Side-chain replacements in a minibinder against the thioesterase YigI

The surface that the binder covered on YigI, a medium/long-chain acyl-CoA thioesterase from Mycobacteriales, comprised a largely hydrophobic N-terminal helix, a second helix beginning with two glycines, the edge of a β-strand and the neighbouring loops. The 82-residue minibinder laid four strands across this surface, the first pairing with the target strand through backbone hydrogen bonds.

Target sequence: MTSNIFELFELIGYRDAPGSADEAVVELPVAPHVVNTNGGLQGGLLATLVDTAAGKLAMRQLPSGHSVVTSDLNLRYLRPVTDGSARAIARIVHTGKRSMVIQVDIFTVPDNDLAVIASVSFAKIQAKEATS

Starting binder sequence: MNGLGPVTVRRLVAFAFRSEGEDFFAIVTIFEDEDGRLFADIAVLSDGELTFYEIPLTPDGRVDPSVDDPDADLLREILSLV

Predicted complex (target, then binder):
């Protein structure tokens, strides 16, 4: 049996949350198997949460047959997320011909404290002409 | 990551691989801190069990020789695929 990203997301509890036309929202619950030795969510999982939220929003902005690839991802960790959930909220900052910049903030749930600020840059990639 | 300054994510990759007859899935996040030092958070899934590693890297992105982990050979293999 081959392990894959969907199995991993299921095990860690990644989930979509209601967003809007201008926002994408993804959540990651705190659980004992996803925390570091200080009891906060693993930093790499928070980075993955950022990239996932930003990618969802970026994909919504594109015509059929187009996609994005992450070209740069910067984070500043402000406080640990030690209980409840991490909620990532992505918003478009800039859209160009070949690029897109999305800001992602992660908040604690239910306390709504800002835990991470992040910037994700995407390169837009064109697909071959559709066969429709 | 607890209150640290800014980091840049140099690589964020996710992939499946097979090693010694066992199937794995990994997420590798390579961070660069303000001093230019590299470190990795690696999530590894096999047989429904998820394991995390936080390790320093050499400047060229390999497992730092100071790492003393029973799984160091697996970690070297994972990073060779990145």
């Amino acid at each position: 049996m081959t392990s894959n990203i969907f199995e991993l997301f299921e095990l860690i509890g990644y989930r979509d949350a209601p967003g809007s036309a201008d926002e994408a929202v993804v959540e990651l619950p705190v659980a004992p198997h996803v925390v570091n030795t200080n009891g906060g969510l693993q930093g790499g999982l928070l980075a993955t949460l950022v990239d996932t939220a930003a990618g969802k929003l970026a994909m919504r902005q594109l015509p059929s047959g187009h996609s994005v690839v992450t070209s740069d991802l910067n984070l500043r960790y402000l406080r640990p997320v030690t209980d409840g959930s991490a909620r990532a909220i992505a918003r478009i900052v800039h859209t160009g011909k070949r690029s897109m910049v999305i800001q992602v903030d992660i908040f604690t749930v239910p306390d709504n404290d800002l835990a991470v600020i992040a910037s994700v840059s995407f390169a837009k990639i064109q697909a071959k002409e559709a066969t429709s | 990551m607890n209150g640290l300054g800014p980091v840049t994510v140099r690589r964020l990759v996710a992939f499946a691989f097979r090693s010694e007859g066992e199937d794995f899935f990994a997420i590798v996040t390579i961070f660069e801190d303000e001093d230019g030092r590299l470190f990795a958070d690696i999530a590894v899934l096999s047989d429904g069990e998820l394991t995390f590693y936080e390790i320093p890297l050499t400047p060229d992105g390999r497992v730092d020789p100071s790492v003393d982990d029973p799984d160091a050979d697996l970690l070297r293999e994972i990073l060779s695929l990145v």

All structures and outcomes were computed rather than measured, with each effect on binding inferred from how the interface scored in a predicted complex. Each variant made one replacement in the template, meaning the best binder up to that point.

1. L12I, in the binder's first strand, left predicted affinity about the same. Leucine had rested against target A47, and isoleucine reached both A47 and D51. Binder A14 gained contact with target I5 while binder M1 lost target G43. Either aliphatic isomer appeared to serve, and the starting design remained the template.

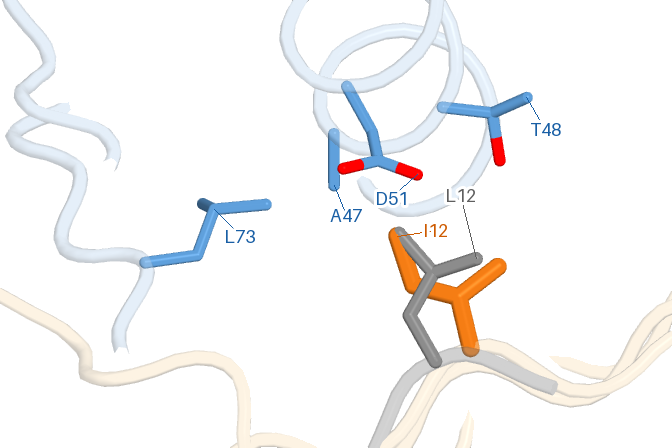
L12I beside target A47, T48, D51 and L73, with the old side chain in gray, the new one in orange and target residues in blue. Throughout, dashed lines are the polar contacts of just the one model drawn; the discussion ignores those that don't recur across predictions.

2. G48Y, in a binder loop, ranked level with the template and was not kept. Glycine had grazed target E7 and L11, and the much larger tyrosine only brushed L11, suggesting that the ring found little to cover. A new contact between binder L4 and target L78 brought no evident advantage.

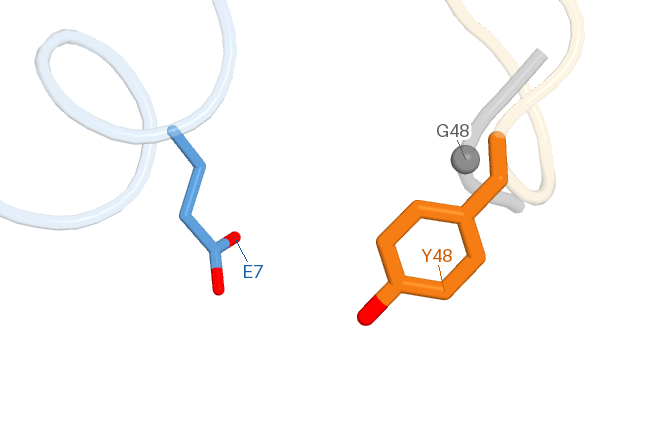
G48Y shown with target E7.

3. D23E, in the second strand, made no appreciable difference to the score, so aspartate stayed. It had made only glancing contact with target S3, and the longer glutamate found no consistent partner, although binder A14 again met target I5. The charge was conserved at a position that seemed peripheral.

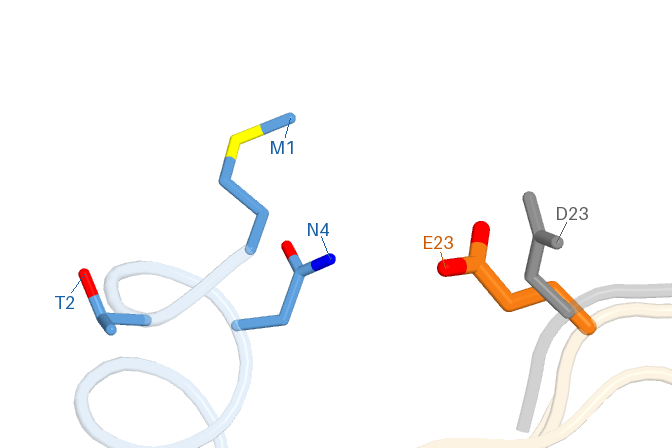
D23E near target M1, T2 and N4.

4. L45V, in the binder's third strand, was expected to bind about as well as the template, which was retained. Leucine had touched target S3, E7, L8 and L11, whereas valine reached only the two leucines, and binder M1 lost target G43. The extra reach of leucine was apparently dispensable.

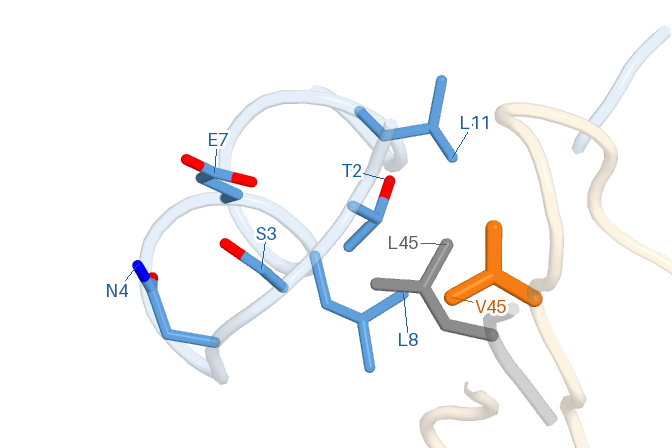
Binder L45V with target T2, S3, N4, E7, L8 and L11.

5. V7A, in the first strand, ranked about the same and was set aside. Like valine, alanine formed a backbone hydrogen bond with the backbone of target L75 and lay against target Y77, so preserved strand pairing may explain the tolerance. Binder D41 and F52 gained contacts with target Q42 and H33, respectively, while binder M1 lost target G43.

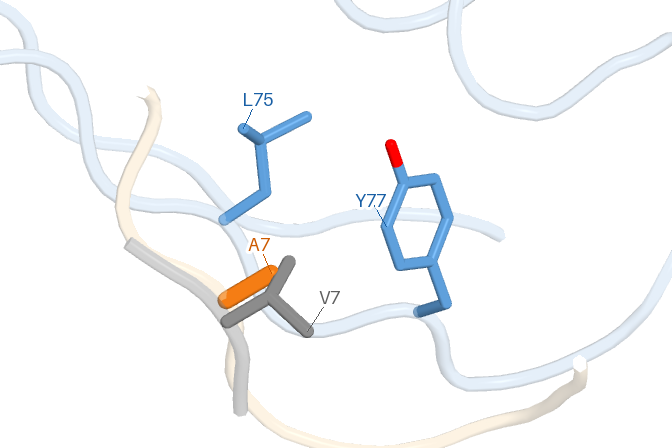
V7A alongside target L75 and Y77.

6. With N2S, in the binder's N-terminal loop, predicted affinity held steady and the template stood. Asparagine had skimmed target N38 and P80, whereas serine settled against target N36 and hydrogen-bonded to it. Such a bond may yield little when both partners could otherwise bond to water.

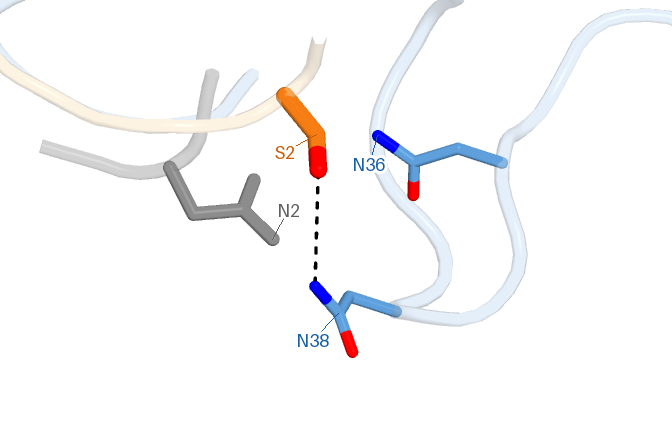
N2S with target N36 and N38, the old binder superimposed on the new pose.

7. T29H, in the second strand, was inferior by the score and was dropped. Threonine had sat against target G44, near the start of the second helix. The histidine variant could not be placed reliably, so its contacts offered no explanation, though a rigid, polar ring may be hard to accommodate so close to the helix backbone.

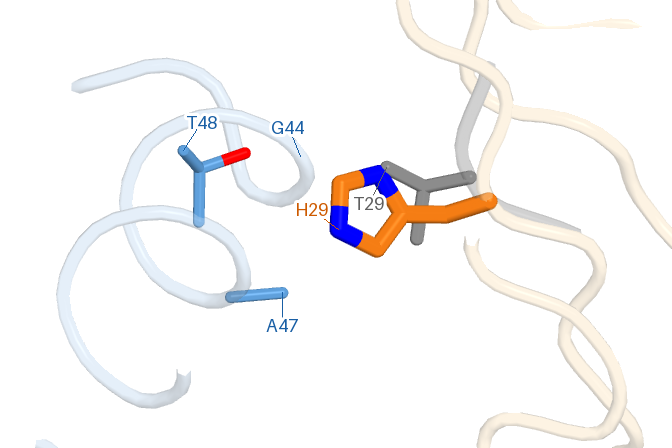
T29H with target G44, A47 and T48.

8. L45R, in the binder's third strand, ranked neither higher nor lower, and leucine was kept. Of the contacts with target S3, E7, L8 and L11, arginine retained only L11. Binder V7 added packing against target L75, and binder M1 lost target G43. Tolerance of both valine and a long, charged side chain suggested that this position was undemanding.

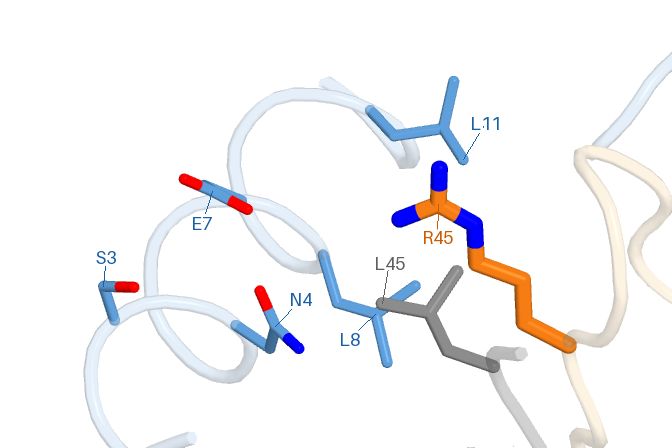
Binder L45R near target S3, N4, E7, L8 and L11.

9. With F25A, in the second strand, predicted affinity rose sharply. Phenylalanine had contacted target S3, N4 and I5, while alanine lay against N4 and L8. Binder A14 gained target F9, and binder L12 lost target A47. Removing the ring plausibly let the target's N-terminal helix sit better on the binder's sheet. This variant became the template.

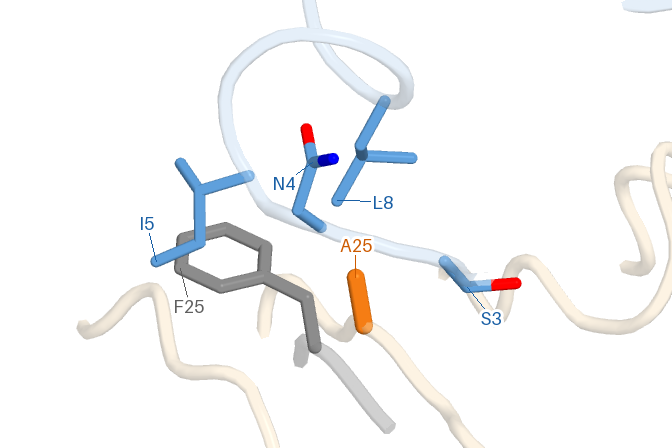
F25A beside target S3, N4, I5 and L8.

10. L50H, in the fourth strand, was expected to be a far weaker binder and was discarded. In the new template leucine touched target L11; histidine instead lay against target H33 and hydrogen-bonded to its backbone. Binder L45 picked up target L11, and binder L12 shifted from target D51 to A47. The new bond probably could not repay the cost of putting a polar ring among hydrophobic side chains.

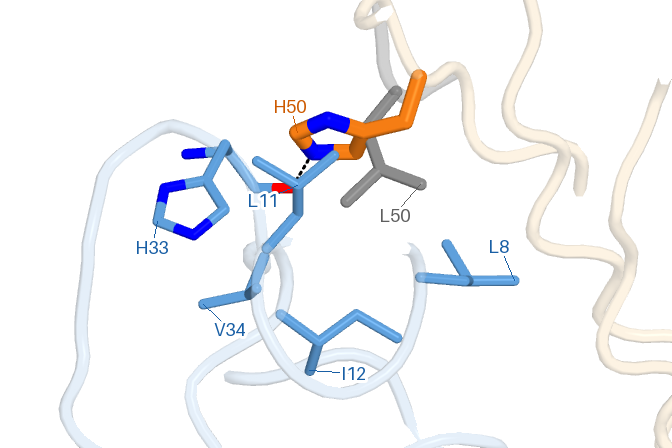
L50H among target L8, L11, I12, H33 and V34.

11. T29V, in the second strand, ranked higher. Both residues contacted target G44, and the only other change was the loss of contact between binder M1 and target Y77. Valine has nearly the shape of threonine, with a methyl in place of the hydroxyl, so the gain may have come from no longer burying a polar group against glycine. T29V joined F25A in the template.

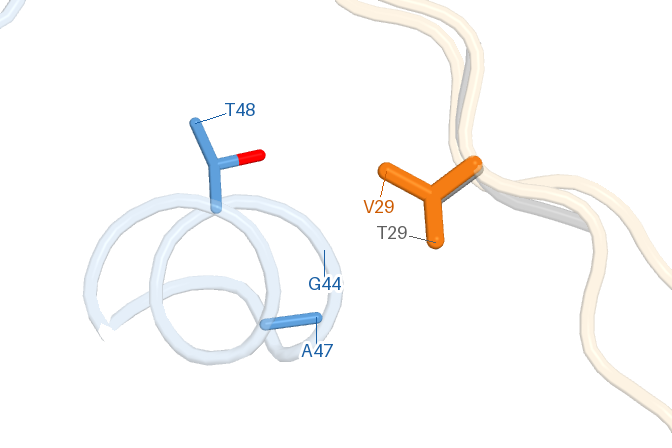
T29V with target G44, A47 and T48.

12. L4D, in the N-terminal loop, scored on a par with the template and was not adopted. Leucine had lightly touched target R76 and Y77, and aspartate hydrogen-bonded to R76 through its own backbone. Despite the opposite charges, no salt bridge appeared.

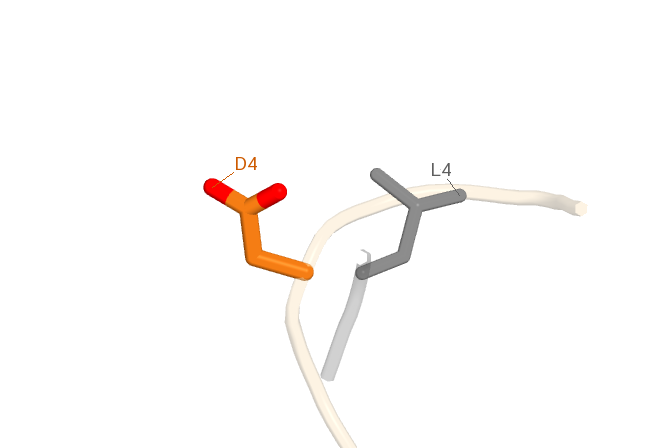
L4D, with no target residue near enough to be drawn.

13. V29M, in the second strand, left predicted affinity essentially unchanged, and valine stayed. Methionine kept the contact with target G44 and extended to A47, but binder F31 lost both, suggesting that one side chain had merely displaced another. Binder L4 also met target Y77 and R79, and binder G5 paired with the backbone of target Y77, without net benefit.

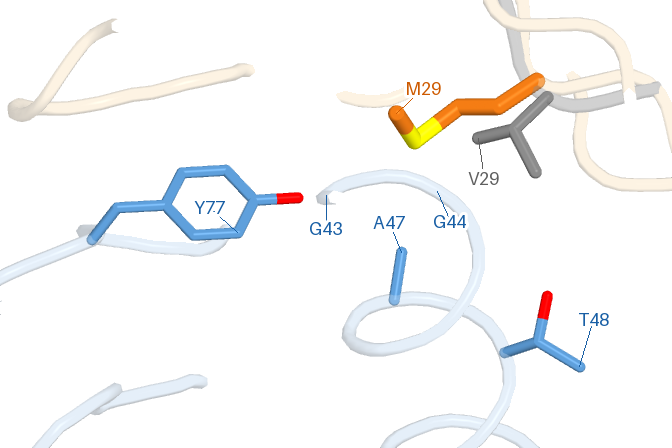
V29M near target G43, G44, A47, T48 and Y77.

14. L4Q, in the N-terminal loop, ranked alongside the template and did not replace it. Glutamine exchanged leucine's faint contacts with target R76 and Y77 for a hydrogen bond from its backbone to R76, and binder M1 regained target Y77. Nonpolar, acidic and neutral polar side chains thus fared alike here.

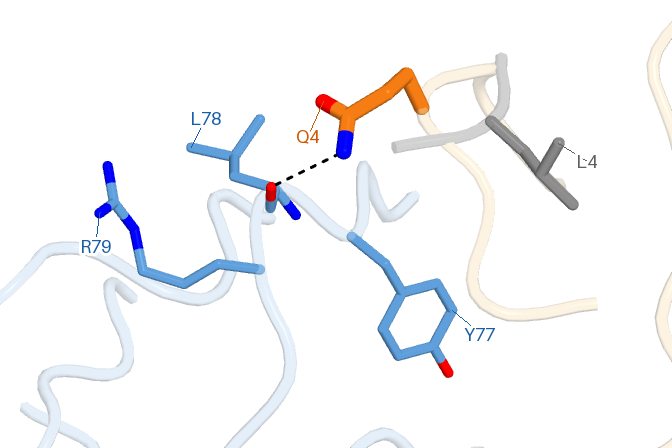
L4Q shown with target Y77, L78 and R79.

15. With A25W, in the second strand, predicted affinity fell, so alanine was retained. Tryptophan kept the contacts with target N4 and L8, added T2 and I5, and hydrogen-bonded to the T2 backbone. Binder A14 gained target I5, but binder I27 lost target F9 and binder L45 lost target E7. As with phenylalanine, a large ring seemed to make local contacts at the expense of the helix's overall fit.

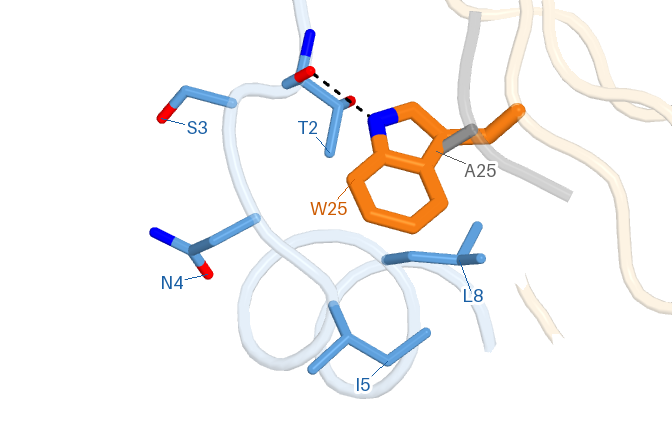
A25W beside target T2, S3, N4, I5 and L8.

16. F52L, in the fourth strand, was superior by the score and was carried forward. Phenylalanine had contacted target V34, Q42 and L45; leucine kept the first two and traded target L45 for V35. Binder D41 and the backbone of binder Y53 also engaged target Q42, the latter by a hydrogen bond, and binder L50 met target H33. The smaller side chain may have let the sheet approach these target loops more closely.

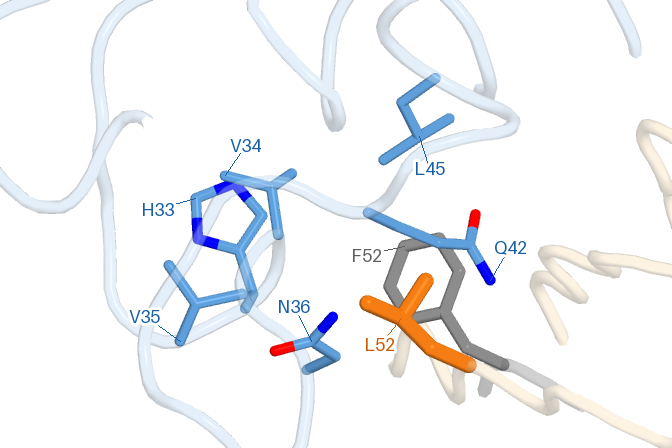
F52L with target H33, V34, V35, N36, Q42 and L45.

The best design was F25A+T29V+F52L, which ranked far higher than the start and had a confidently predicted interface.

Final binder sequence: MNGLGPVTVRRLVAFAFRSEGEDFAAIVVIFEDEDGRLFADIAVLSDGELTLYEIPLTPDGRVDPSVDDPDADLLREILSLV

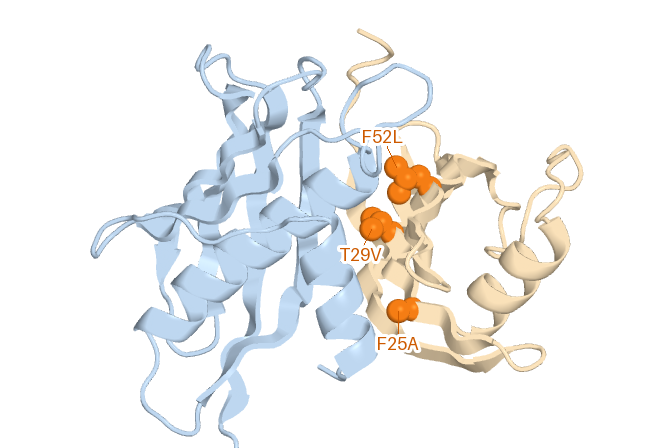
The final complex, with the target in pale blue, the binder in pale orange and side chains that differ from the start as orange spheres.

The predictions favored a sheet presenting compact, nonpolar side chains to this target. In the best model, binder V7 and V9 paired with the backbone of target L75 and L73, and binder T8 hydrogen-bonded to target N74. Binder A14, A25 and I27 supported the target's N-terminal helix, while binder V29 and F31 covered target G44. Further hydrogen bonds linked binder D41 to the backbone of target G44, the backbones of binder I42 and Y53 to target Q42, and binder E54 to target N36. Many of these positions were never varied, so their importance was inferred from contacts alone.

Among the binder positions tested, the predictions favored alanine at 25, a nonpolar residue such as valine or methionine at 29, and leucine at both 50 and 52. They disfavored large aromatic rings at 25, histidine or threonine at 29, histidine at 50 and phenylalanine at 52, and were indifferent to the replacements tried at 2, 4, 7, 12, 23, 45 and 48. Matching the size and polarity of a side chain to the local surface appeared to matter more than adding contacts or hydrogen bonds.